The target is a transposase IS200-like domain-containing protein from Lysinibacillus; the sequence shown may be a single domain of it.

Target sequence: MENLNEPIQVIYYIVFVTRYKRAIFADKEATDLVKSALSNTQEKGILQINSLDIGDCYINLVCNCEPSKSPNQIVSILKRASYQAILKKMPSLNSLWARNVILRTFPISSNELDDFLMTIKRRG

Starting binder, 68 residues: HQEEIEFLYKLYQELGSFQFPVNDKDEKKDDDEEDVSEEEIKKKEKLNQKRWEKFQKVHYKLQELLQQ

Modelled complex:
């Protein structure tokens, strides 16, 4: 900011996939914990969640963020918030998310989401 | 200056994609799950940073032009 105007925010399209495609979000409590954690990042004014689509093993979200936050920072903020929240239910969990992520400033089609999900390692 | 705006939108779209994984201080290491080397991760971190810096310049220039 600014000479009294708020800076124009960047729109990000982001997909996180759970480690090994675990069906973490088939559990309503886990889903609610992560939704709450993401809402808290919005309350700090860092980013605004425009849409949130949670499948059993992924989150597909659209958010606005001020341009002072880098893509690396945005991913770190979101992963940390969700991981710390899920530890309340799953305290021995070493990682929530697969390391690879989609983050970009233009929309992700359903075909692109499906293709990305196929690249993520399953565990037997 | 309409041509400049169109050109900057193309750059905006080209620069607006970032590569992962990168280093994340808060992520714990797993057993042998990831085959990506630390060198490759550091390359992606630097590429994302450079791409982000260019993206920011394009973003701010577009906003300046659109506000005229």
């Amino acid at each position: 900011m600014e000479n009294l105007n708020e800076p124009i925010q960047v729109i990000y399209y982001i997909v996180f996939v759970t480690r090994y495609k675990r069906a973490i979000f088939a559990d309503k409590e886990a889903t609610d914990l992560v939704k709450s954690a993401l809402s808290n990042t919005q309350e700090k004014g860092i980013l605004q969640i425009n849409s949130l689509d949670i499948g059993d093993c992924y989150i597909n979200l659209v958010c606005n963020c001020e341009p002072s936050k880098s893509p690396n920072q945005i991913v770190s903020i979101l992963k940390r918030a969700s991981y710390q929240a899920i530890l309340k239910k799953m305290p021995s969990l070493n990682s929530l998310w697969a390391r690879n992520v989609i983050l970009r400033t233009f929309p992700i089609s359903s075909n692109e989401l499906d293709d990305f999900l196929m690249t993520i390692k399953r565990r037997g | 200056h309409q041509e400049e705006i169109e050109f900057l939108y193309k750059l905006y779209q080209e620069l607006g994609s970032f590569q992962f994984p990168v280093n994340d201080k808060d992520e714990k290491k797993d057993d042998d799950e990831e085959d990506v080397s630390e060198e490759e991760i550091k390359k992606k971190e630097k590429l994302n940073q450079k791409r982000w810096e260019k993206f920011q310049k394009v973003h701010y220039k577009l906003q300046e032009l659109l506000q005229q």

Every structure and every outcome described here was computed by a prediction model, and none has been checked by experiment.

The first candidate changed aspartate 30 to glutamate, glutamate 34 to tryptophan and glutamine 63 to tryptophan: no predicted gain, no predicted loss. In the loop before helix 2, the binder's Asp30 formed a salt bridge with target Arg19 and a hydrogen bond to target Ser95. Glu30 kept both, probably because it kept the negative charge. On helix 2, Glu34 had rested against target Arg99, whereas Trp34 found no lasting partner. On helix 3, residue 63 lay against target Ile8 before and after. The starting design remained the incumbent.

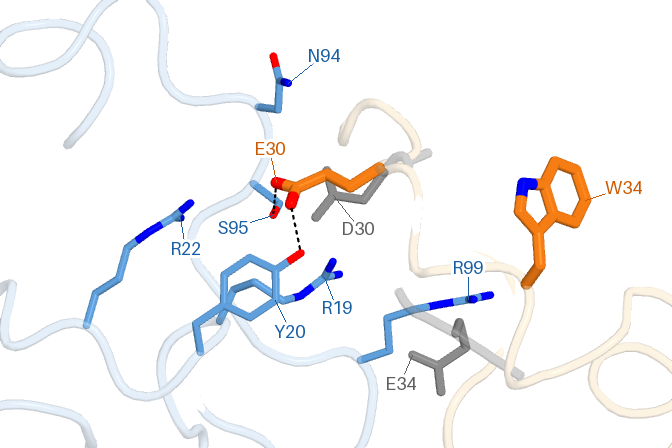
Binder changes aspartate 30 to glutamate and glutamate 34 to tryptophan near target Arg19, Ser95 and Arg99, with old side chains gray, new ones orange and target residues blue. Each close-up shows one of several predicted models, with close polar atoms joined by dashes; the discussion ignores those that don't recur across predictions.

The candidate with glycine 16 to glutamine, phenylalanine 20 to threonine and tryptophan 52 to valine was predicted to engage the target far less strongly than the incumbent did. Gly16, ending helix 1, had made backbone hydrogen bonds with target Thr105. Phe20, on the binder's strand, had packed on target Val75, Val101 and Leu103, and Trp52, on helix 3, had covered a patch from target Tyr12 to Pro71. The model could not place the variant reliably, so its new contacts are unknown. The two smaller side chains may have filled less of the surface. Nothing was carried forward.

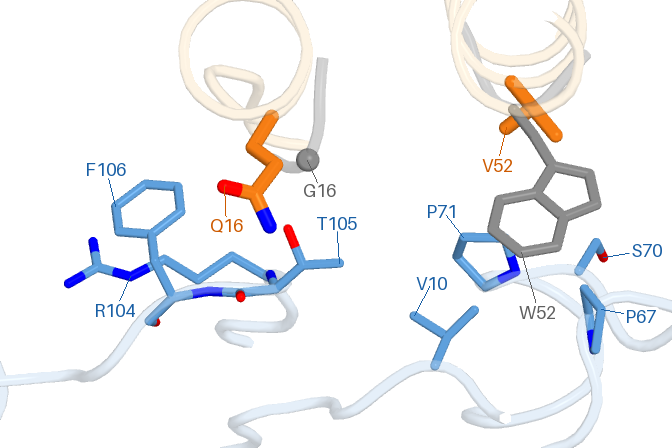
Tryptophan 52 to valine and glycine 16 to glutamine, with the variant laid onto the earlier design's pose beside target Pro67, Pro71 and Thr105.

Next came phenylalanine 18 to aspartate, glutamate 33 to arginine and phenylalanine 55 to leucine, and predicted binding went down sharply. Phe18, mid-strand, had packed on target Pro71 and Leu103 while its backbone bonded to that of Leu103. Phe55, on helix 3, had packed on target Val10 and Thr105; Glu33, on helix 2, had only grazed target Lys121. Again no trustworthy placement emerged. A charged aspartate was probably a poor substitute for an aromatic ring against proline and leucine, though the trial does not separate the three changes. The incumbent stood.

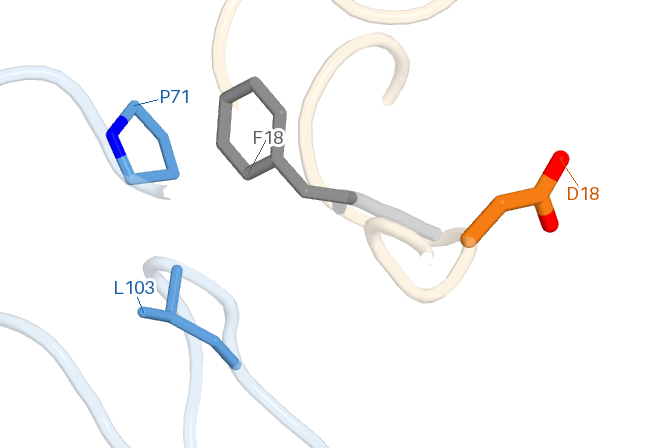
Phenylalanine 18 to aspartate, with the variant laid onto the earlier design's pose beside target Pro71 and Leu103.

The consequence of changing glycine 16 to alanine, aspartate 26 to glycine and glutamine 67 to proline was weaker predicted binding. Ala16 packed on target Thr105 and Phe106, but the backbone hydrogen bonds that Gly16 had made with Thr105 were gone. In the loop, Asp26 had held target Arg80 in a salt bridge; Gly26, with no charged side chain, could not, which may have contributed to the decline. Residue 67, near the end of helix 3, had no steady contact either way. The incumbent was kept.

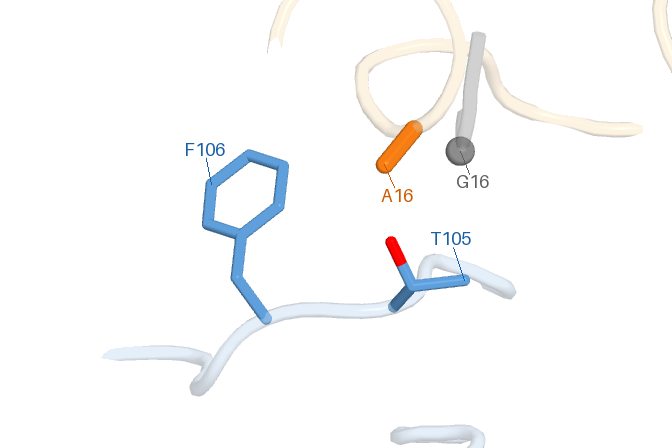
Glycine 16 to alanine beside target Thr105 and Phe106.

With proline 21 to leucine, aspartate 30 to glutamate and histidine 59 to phenylalanine in place, the binder's predicted hold on the target stayed about the same. Pro21, on the strand, had packed on target Arg99, which Leu21 merely brushed. Glu30 exchanged the salt bridge with target Arg19 for one with Arg22, still packing on Arg19 and bonding to Ser95. On helix 3, His59 had bonded to the backbone of target Ile8; Phe59 could not, but packed on Ile8, Gln9 and Val10. Gains and losses plausibly offset one another. The starting design was still the incumbent.

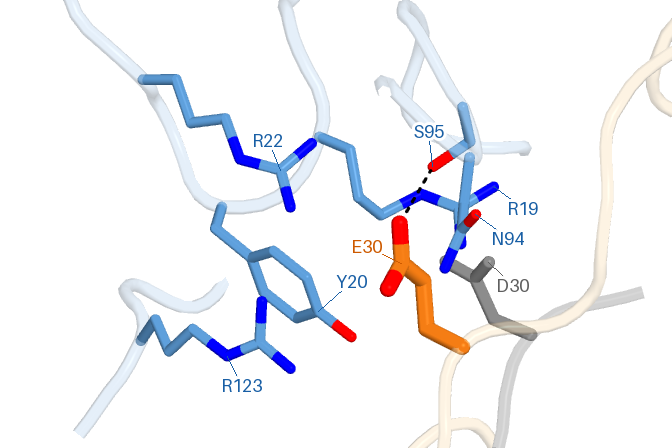
Aspartate 30 to glutamate beside target Arg19, Arg22 and Ser95.

The candidate with glycine 16 to asparagine, phenylalanine 18 to isoleucine and glutamate 45 to proline was a drop, with far worse predicted binding. Gly16 and Phe18 had supplied backbone hydrogen bonds to target Thr105 and Leu103, and Phe18 had also packed on Pro71. Glu45, on helix 3, had hardly met target Asn72. The model lost confidence in the whole arrangement. Proline tends to disrupt helices, so residue 45 may have mattered through the binder's fold, but the changes came together. None was retained.

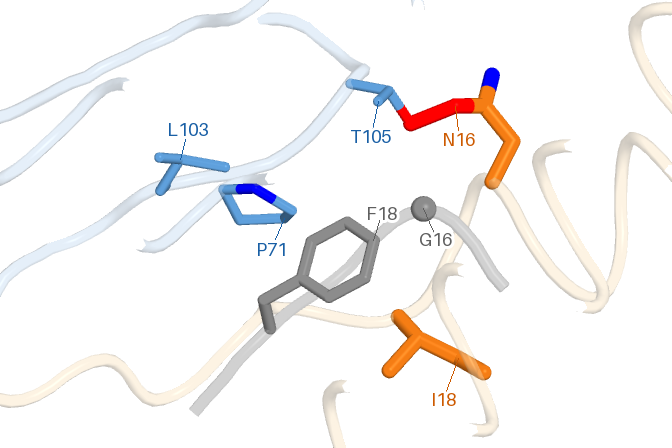
Glycine 16 to asparagine and phenylalanine 18 to isoleucine beside target Pro71, Leu103 and Thr105.

The candidate combining phenylalanine 18 to methionine, phenylalanine 20 to aspartate and phenylalanine 55 to proline was predicted to engage the target far less strongly than the incumbent did. All three aromatic rings had faced the target: Phe18 on Pro71 and Leu103, Phe20 on Val75, Val101 and Leu103, and Phe55 on Val10 and Thr105. No dependable pose was obtained. Placing a charge at 20, among nonpolar target side chains, was probably unfavorable. The incumbent did not change.

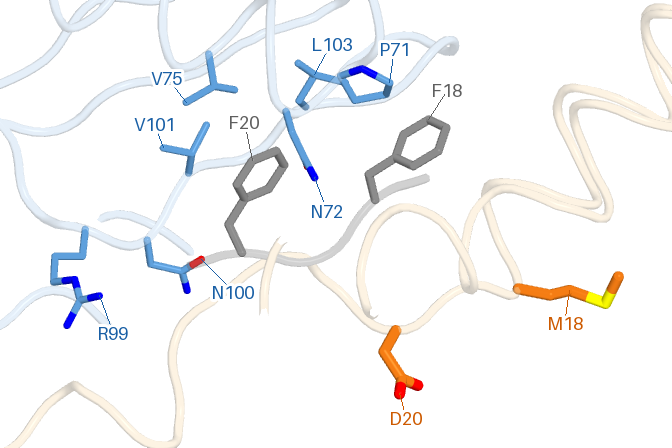
Phenylalanine 20 to aspartate and phenylalanine 18 to methionine, with the variant laid onto the earlier design's pose beside target Pro71, Val75, Val101 and Leu103.

For asparagine 23 to aspartate, glutamate 33 to aspartate and tryptophan 52 to histidine, predicted binding went up. Residue 23, in the loop, had no steady contact in either version. Asp33 formed a salt bridge with target Arg19 and packed on Arg99, where Glu33 had barely met Lys121. His52 gave up Trp52's packing on target Tyr12 but hydrogen-bonded to the backbone of Pro67 and Lys69. These new polar contacts may explain the gain, though not which change earned it. All three were carried forward, making this candidate the incumbent.

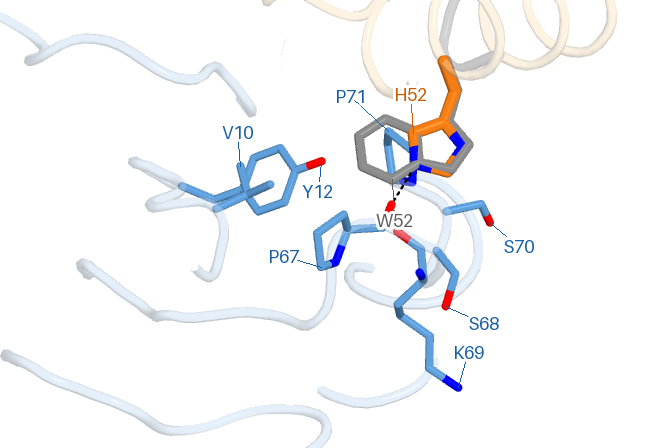
Tryptophan 52 to histidine beside target Pro67, Ser68, Lys69, Ser70 and Pro71.

The consequence of glycine 16 to threonine, phenylalanine 18 to leucine and glutamine 56 to alanine was much weaker predicted binding. Thr16 packed on target Thr105 without the former backbone bonds. Leu18 only skimmed target Leu103 and Arg104, losing Pro71 and the backbone bond to Leu103. On helix 3, Ala56 scarcely reached target Pro67, on which Gln56 had packed. The smaller side chains at 18 and 56 probably covered less of the target. The incumbent was unchanged.

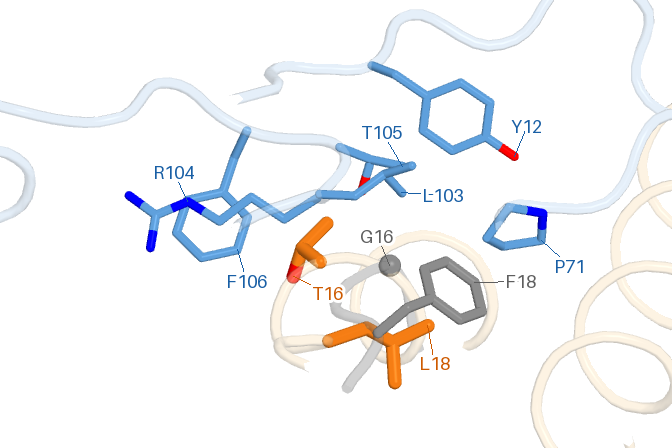
Glycine 16 to threonine and phenylalanine 18 to leucine beside target Pro71, Leu103 and Thr105.

With tyrosine 12 to glutamine, serine 17 to proline and aspartate 30 to serine, the binder's hold on the target was predicted to loosen greatly. Tyr12, on helix 1, had made light contact with target Val10 and Thr105, and Ser17, starting the strand, with Leu103, Arg104 and Phe106. Asp30 had formed a salt bridge with target Arg19, which uncharged serine cannot do. That loss may have contributed, but the variant's pose was too uncertain to read. The incumbent held its place.

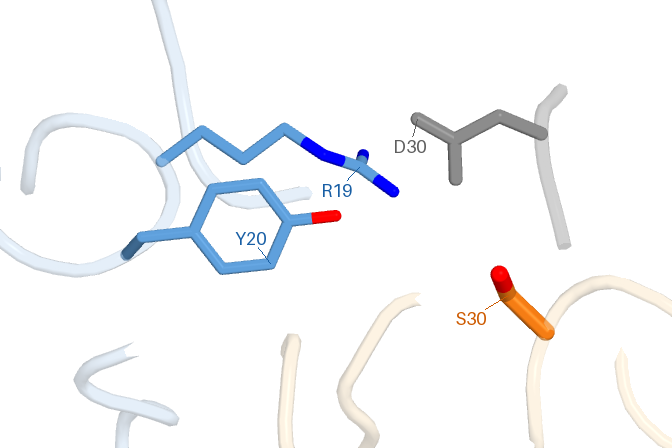
Aspartate 30 to serine, with the variant laid onto the earlier design's pose beside target Arg19 and Tyr20.

The candidate with serine 17 to asparagine, aspartate 33 to glutamate and histidine 52 to tryptophan was a drop: it was predicted to bind worse. Asn17 gained packing on target Arg104 and Phe106. Glu33, however, lost Asp33's contacts with Arg19 and Arg99, and Trp52 packed on target Ser68 through Pro71 without the hydrogen bonds of His52. Losing these polar contacts probably outweighed the gain at 17. The incumbent kept Ser17, Asp33 and His52.

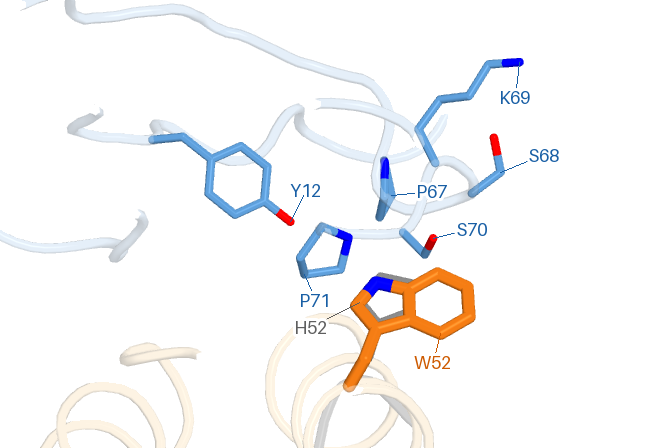
Histidine 52 to tryptophan beside target Pro67, Ser68, Lys69, Ser70 and Pro71.

The candidate carrying serine 17 to alanine, glutamate 27 to aspartate and glutamine 63 to isoleucine was predicted to engage the target less strongly than the incumbent did. Ala17 packed on target Phe106. In the loop, Glu27 had formed a salt bridge with target Lys79; Asp27, one carbon shorter, only touched Arg99. Ile63 still packed on target Ile8 but lost Pro7 and the hydrogen bond Gln63 had made to the backbone of Ile8. Fewer polar contacts may account for the decline. No change was adopted.

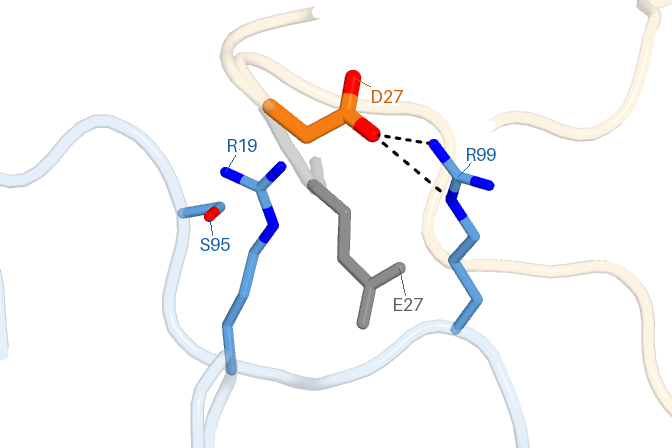
Glutamate 27 to aspartate, with the old binder laid onto the new pose beside target Arg19, Ser95 and Arg99.

For glutamate 27 to proline, asparagine 48 to tyrosine and glutamine 63 to isoleucine, predicted binding went down. Pro27 lost the salt bridge with target Lys79, though its backbone bonded to Lys121. On helix 3, Asn48 had hydrogen-bonded to target Asn72, which Tyr48 merely grazed. Ile63 again lacked the bond to the backbone of Ile8. The binder also shifted on the target, so the decline cannot be pinned on any single contact. The incumbent remained.

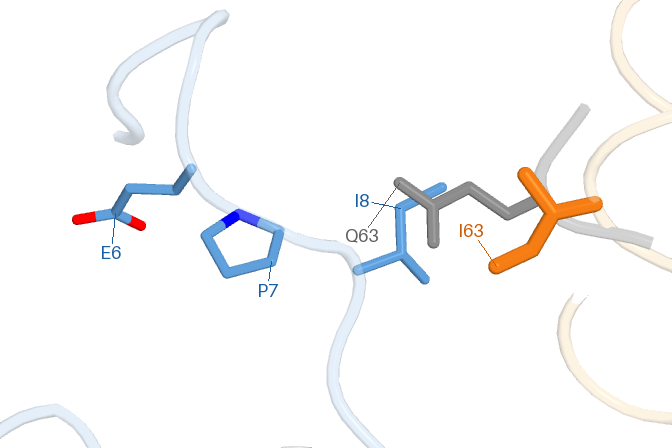
Glutamine 63 to isoleucine beside target Glu6, Pro7 and Ile8.

The consequence of aspartate 30 to phenylalanine, histidine 59 to leucine and tyrosine 60 to isoleucine was weaker predicted binding. Phe30 packed on target Asn94 and Ser95 but, lacking charge, gave up the salt bridge with Arg19. Leu59 kept its packing on target Ile8 and Pro67 without the hydrogen bond His59 had made to the backbone of Ile8. Ile60 lost Tyr60's packing on Pro67. The missing polar contacts may have cost more than the new packing returned. The incumbent stayed.

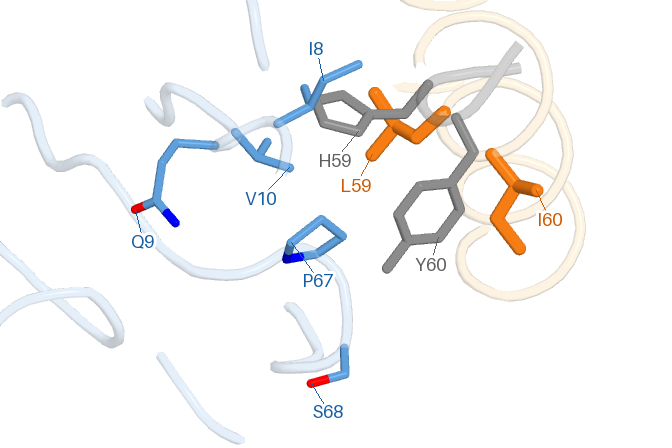
Histidine 59 to leucine and tyrosine 60 to isoleucine beside target Ile8, Val10 and Pro67.

With phenylalanine 20 to isoleucine, aspartate 30 to glutamate and asparagine 48 to aspartate, the binder's hold on the target was predicted to tighten. Glu30 formed a salt bridge with target Arg22, bonded to Ser95 and packed on Arg19 and Tyr20. Yet Ile20 lost the steady packing of Phe20, Asp48 lost the bond to target Asn72, and Gly16 lost its bonds to Thr105. Glutamate's extra reach may have helped, but the contacts do not fully explain the gain. All three changes entered the new incumbent.

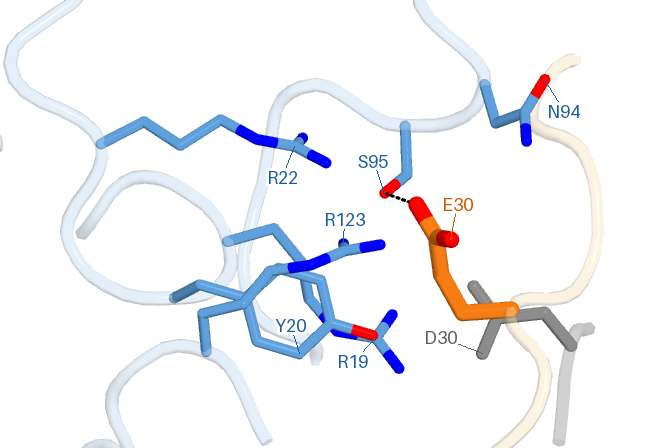
Aspartate 30 to glutamate beside target Arg19, Tyr20, Arg22 and Ser95.

The candidate with proline 21 to leucine, valine 22 to tyrosine and aspartate 24 to asparagine was a keeper, with better predicted binding. Leu21 packed on target Arg99 as Pro21 had. Val22 had barely met Asn72; Tyr22 packed on target Val75, Ser76 and Lys79, hydrogen-bonded to Ser76 and paired backbone to backbone with Arg99. Asn24 bonded to Lys79 and to the backbone of Trp97. Tyrosine's larger, partly polar side chain probably suited this mixed surface, although the trial did not isolate it. All three changes were carried forward.

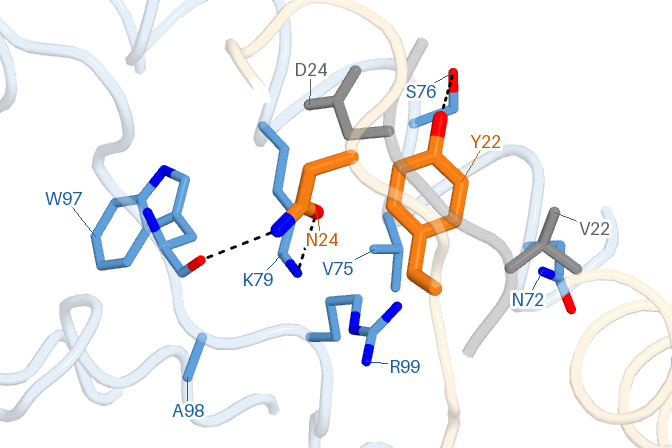
Valine 22 to tyrosine and aspartate 24 to asparagine beside target Val75, Ser76, Lys79, Trp97 and Arg99.

The candidate with phenylalanine 18 to glutamine, tyrosine 22 to leucine and histidine 59 to phenylalanine was predicted to engage the target less strongly than the incumbent did. Gln18 kept Pro71 and the backbone bond to target Leu103, but not the packing on Leu103. Leu22 lost the hydrogen bond to Ser76 and the contact with Lys79. Phe59 packed where His59 had, without its bond to the backbone of Ile8. The lost hydrogen bonds may have contributed. The incumbent was retained.

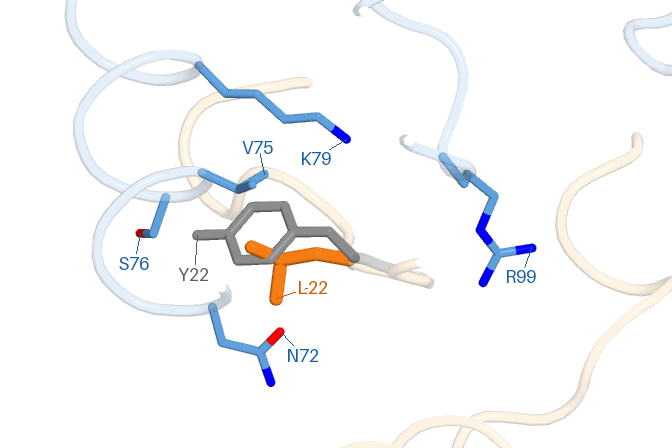
Tyrosine 22 to leucine beside target Val75, Ser76, Lys79 and Arg99.

The overall best was therefore the candidate that brought in Leu21, Tyr22 and Asn24, on top of Ile20, Asp23, Glu30, Asp33, Asp48 and His52. It was predicted to bind far better than the starting design.

Final binder: HQEEIEFLYKLYQELGSFQILYDNKDEKKEDDDEDVSEEEIKKKEKLDQKRHEKFQKVHYKLQELLQQ

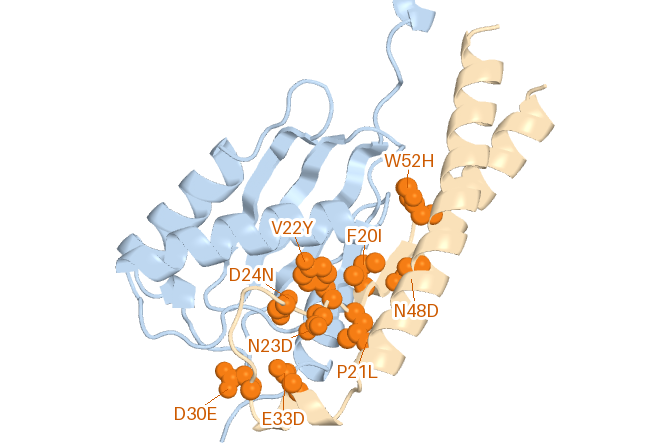
The whole final complex, with the target pale blue, the binder pale orange and the side chains that differ from the start shown as orange spheres.

For this target, the predictions favor a binder strand with Phe18 against Pro71 and Leu103; every replacement tried there accompanied a decline. Position 20 accepted isoleucine in an improved candidate, while threonine and aspartate appeared in much poorer ones. Glycine is the safer choice at 16, and phenylalanine at 55, though neither was tested alone.

The target's arginines and lysines call for acidic partners. Glutamate at 30 appeared in two level trials and one improvement, whereas serine and phenylalanine accompanied losses. Aspartate at 33 arrived with a gain, and its return to glutamate came with a loss. Glutamate at 27 also looks worth keeping.

Near target Ser76, a large side chain that can both pack and hydrogen-bond, such as Tyr22, is favored over leucine. On helix 3, His52, His59 and Gln63 can reach the target's backbone. Purely nonpolar replacements often accompanied losses, but phenylalanine at 59 and tryptophan at 63 each also appeared in a level trial. Best avoided are acidic residues at 18 or 20, uncharged ones at 30, and proline at 17, 45 or 55, with the caution that these changes were always tested in company.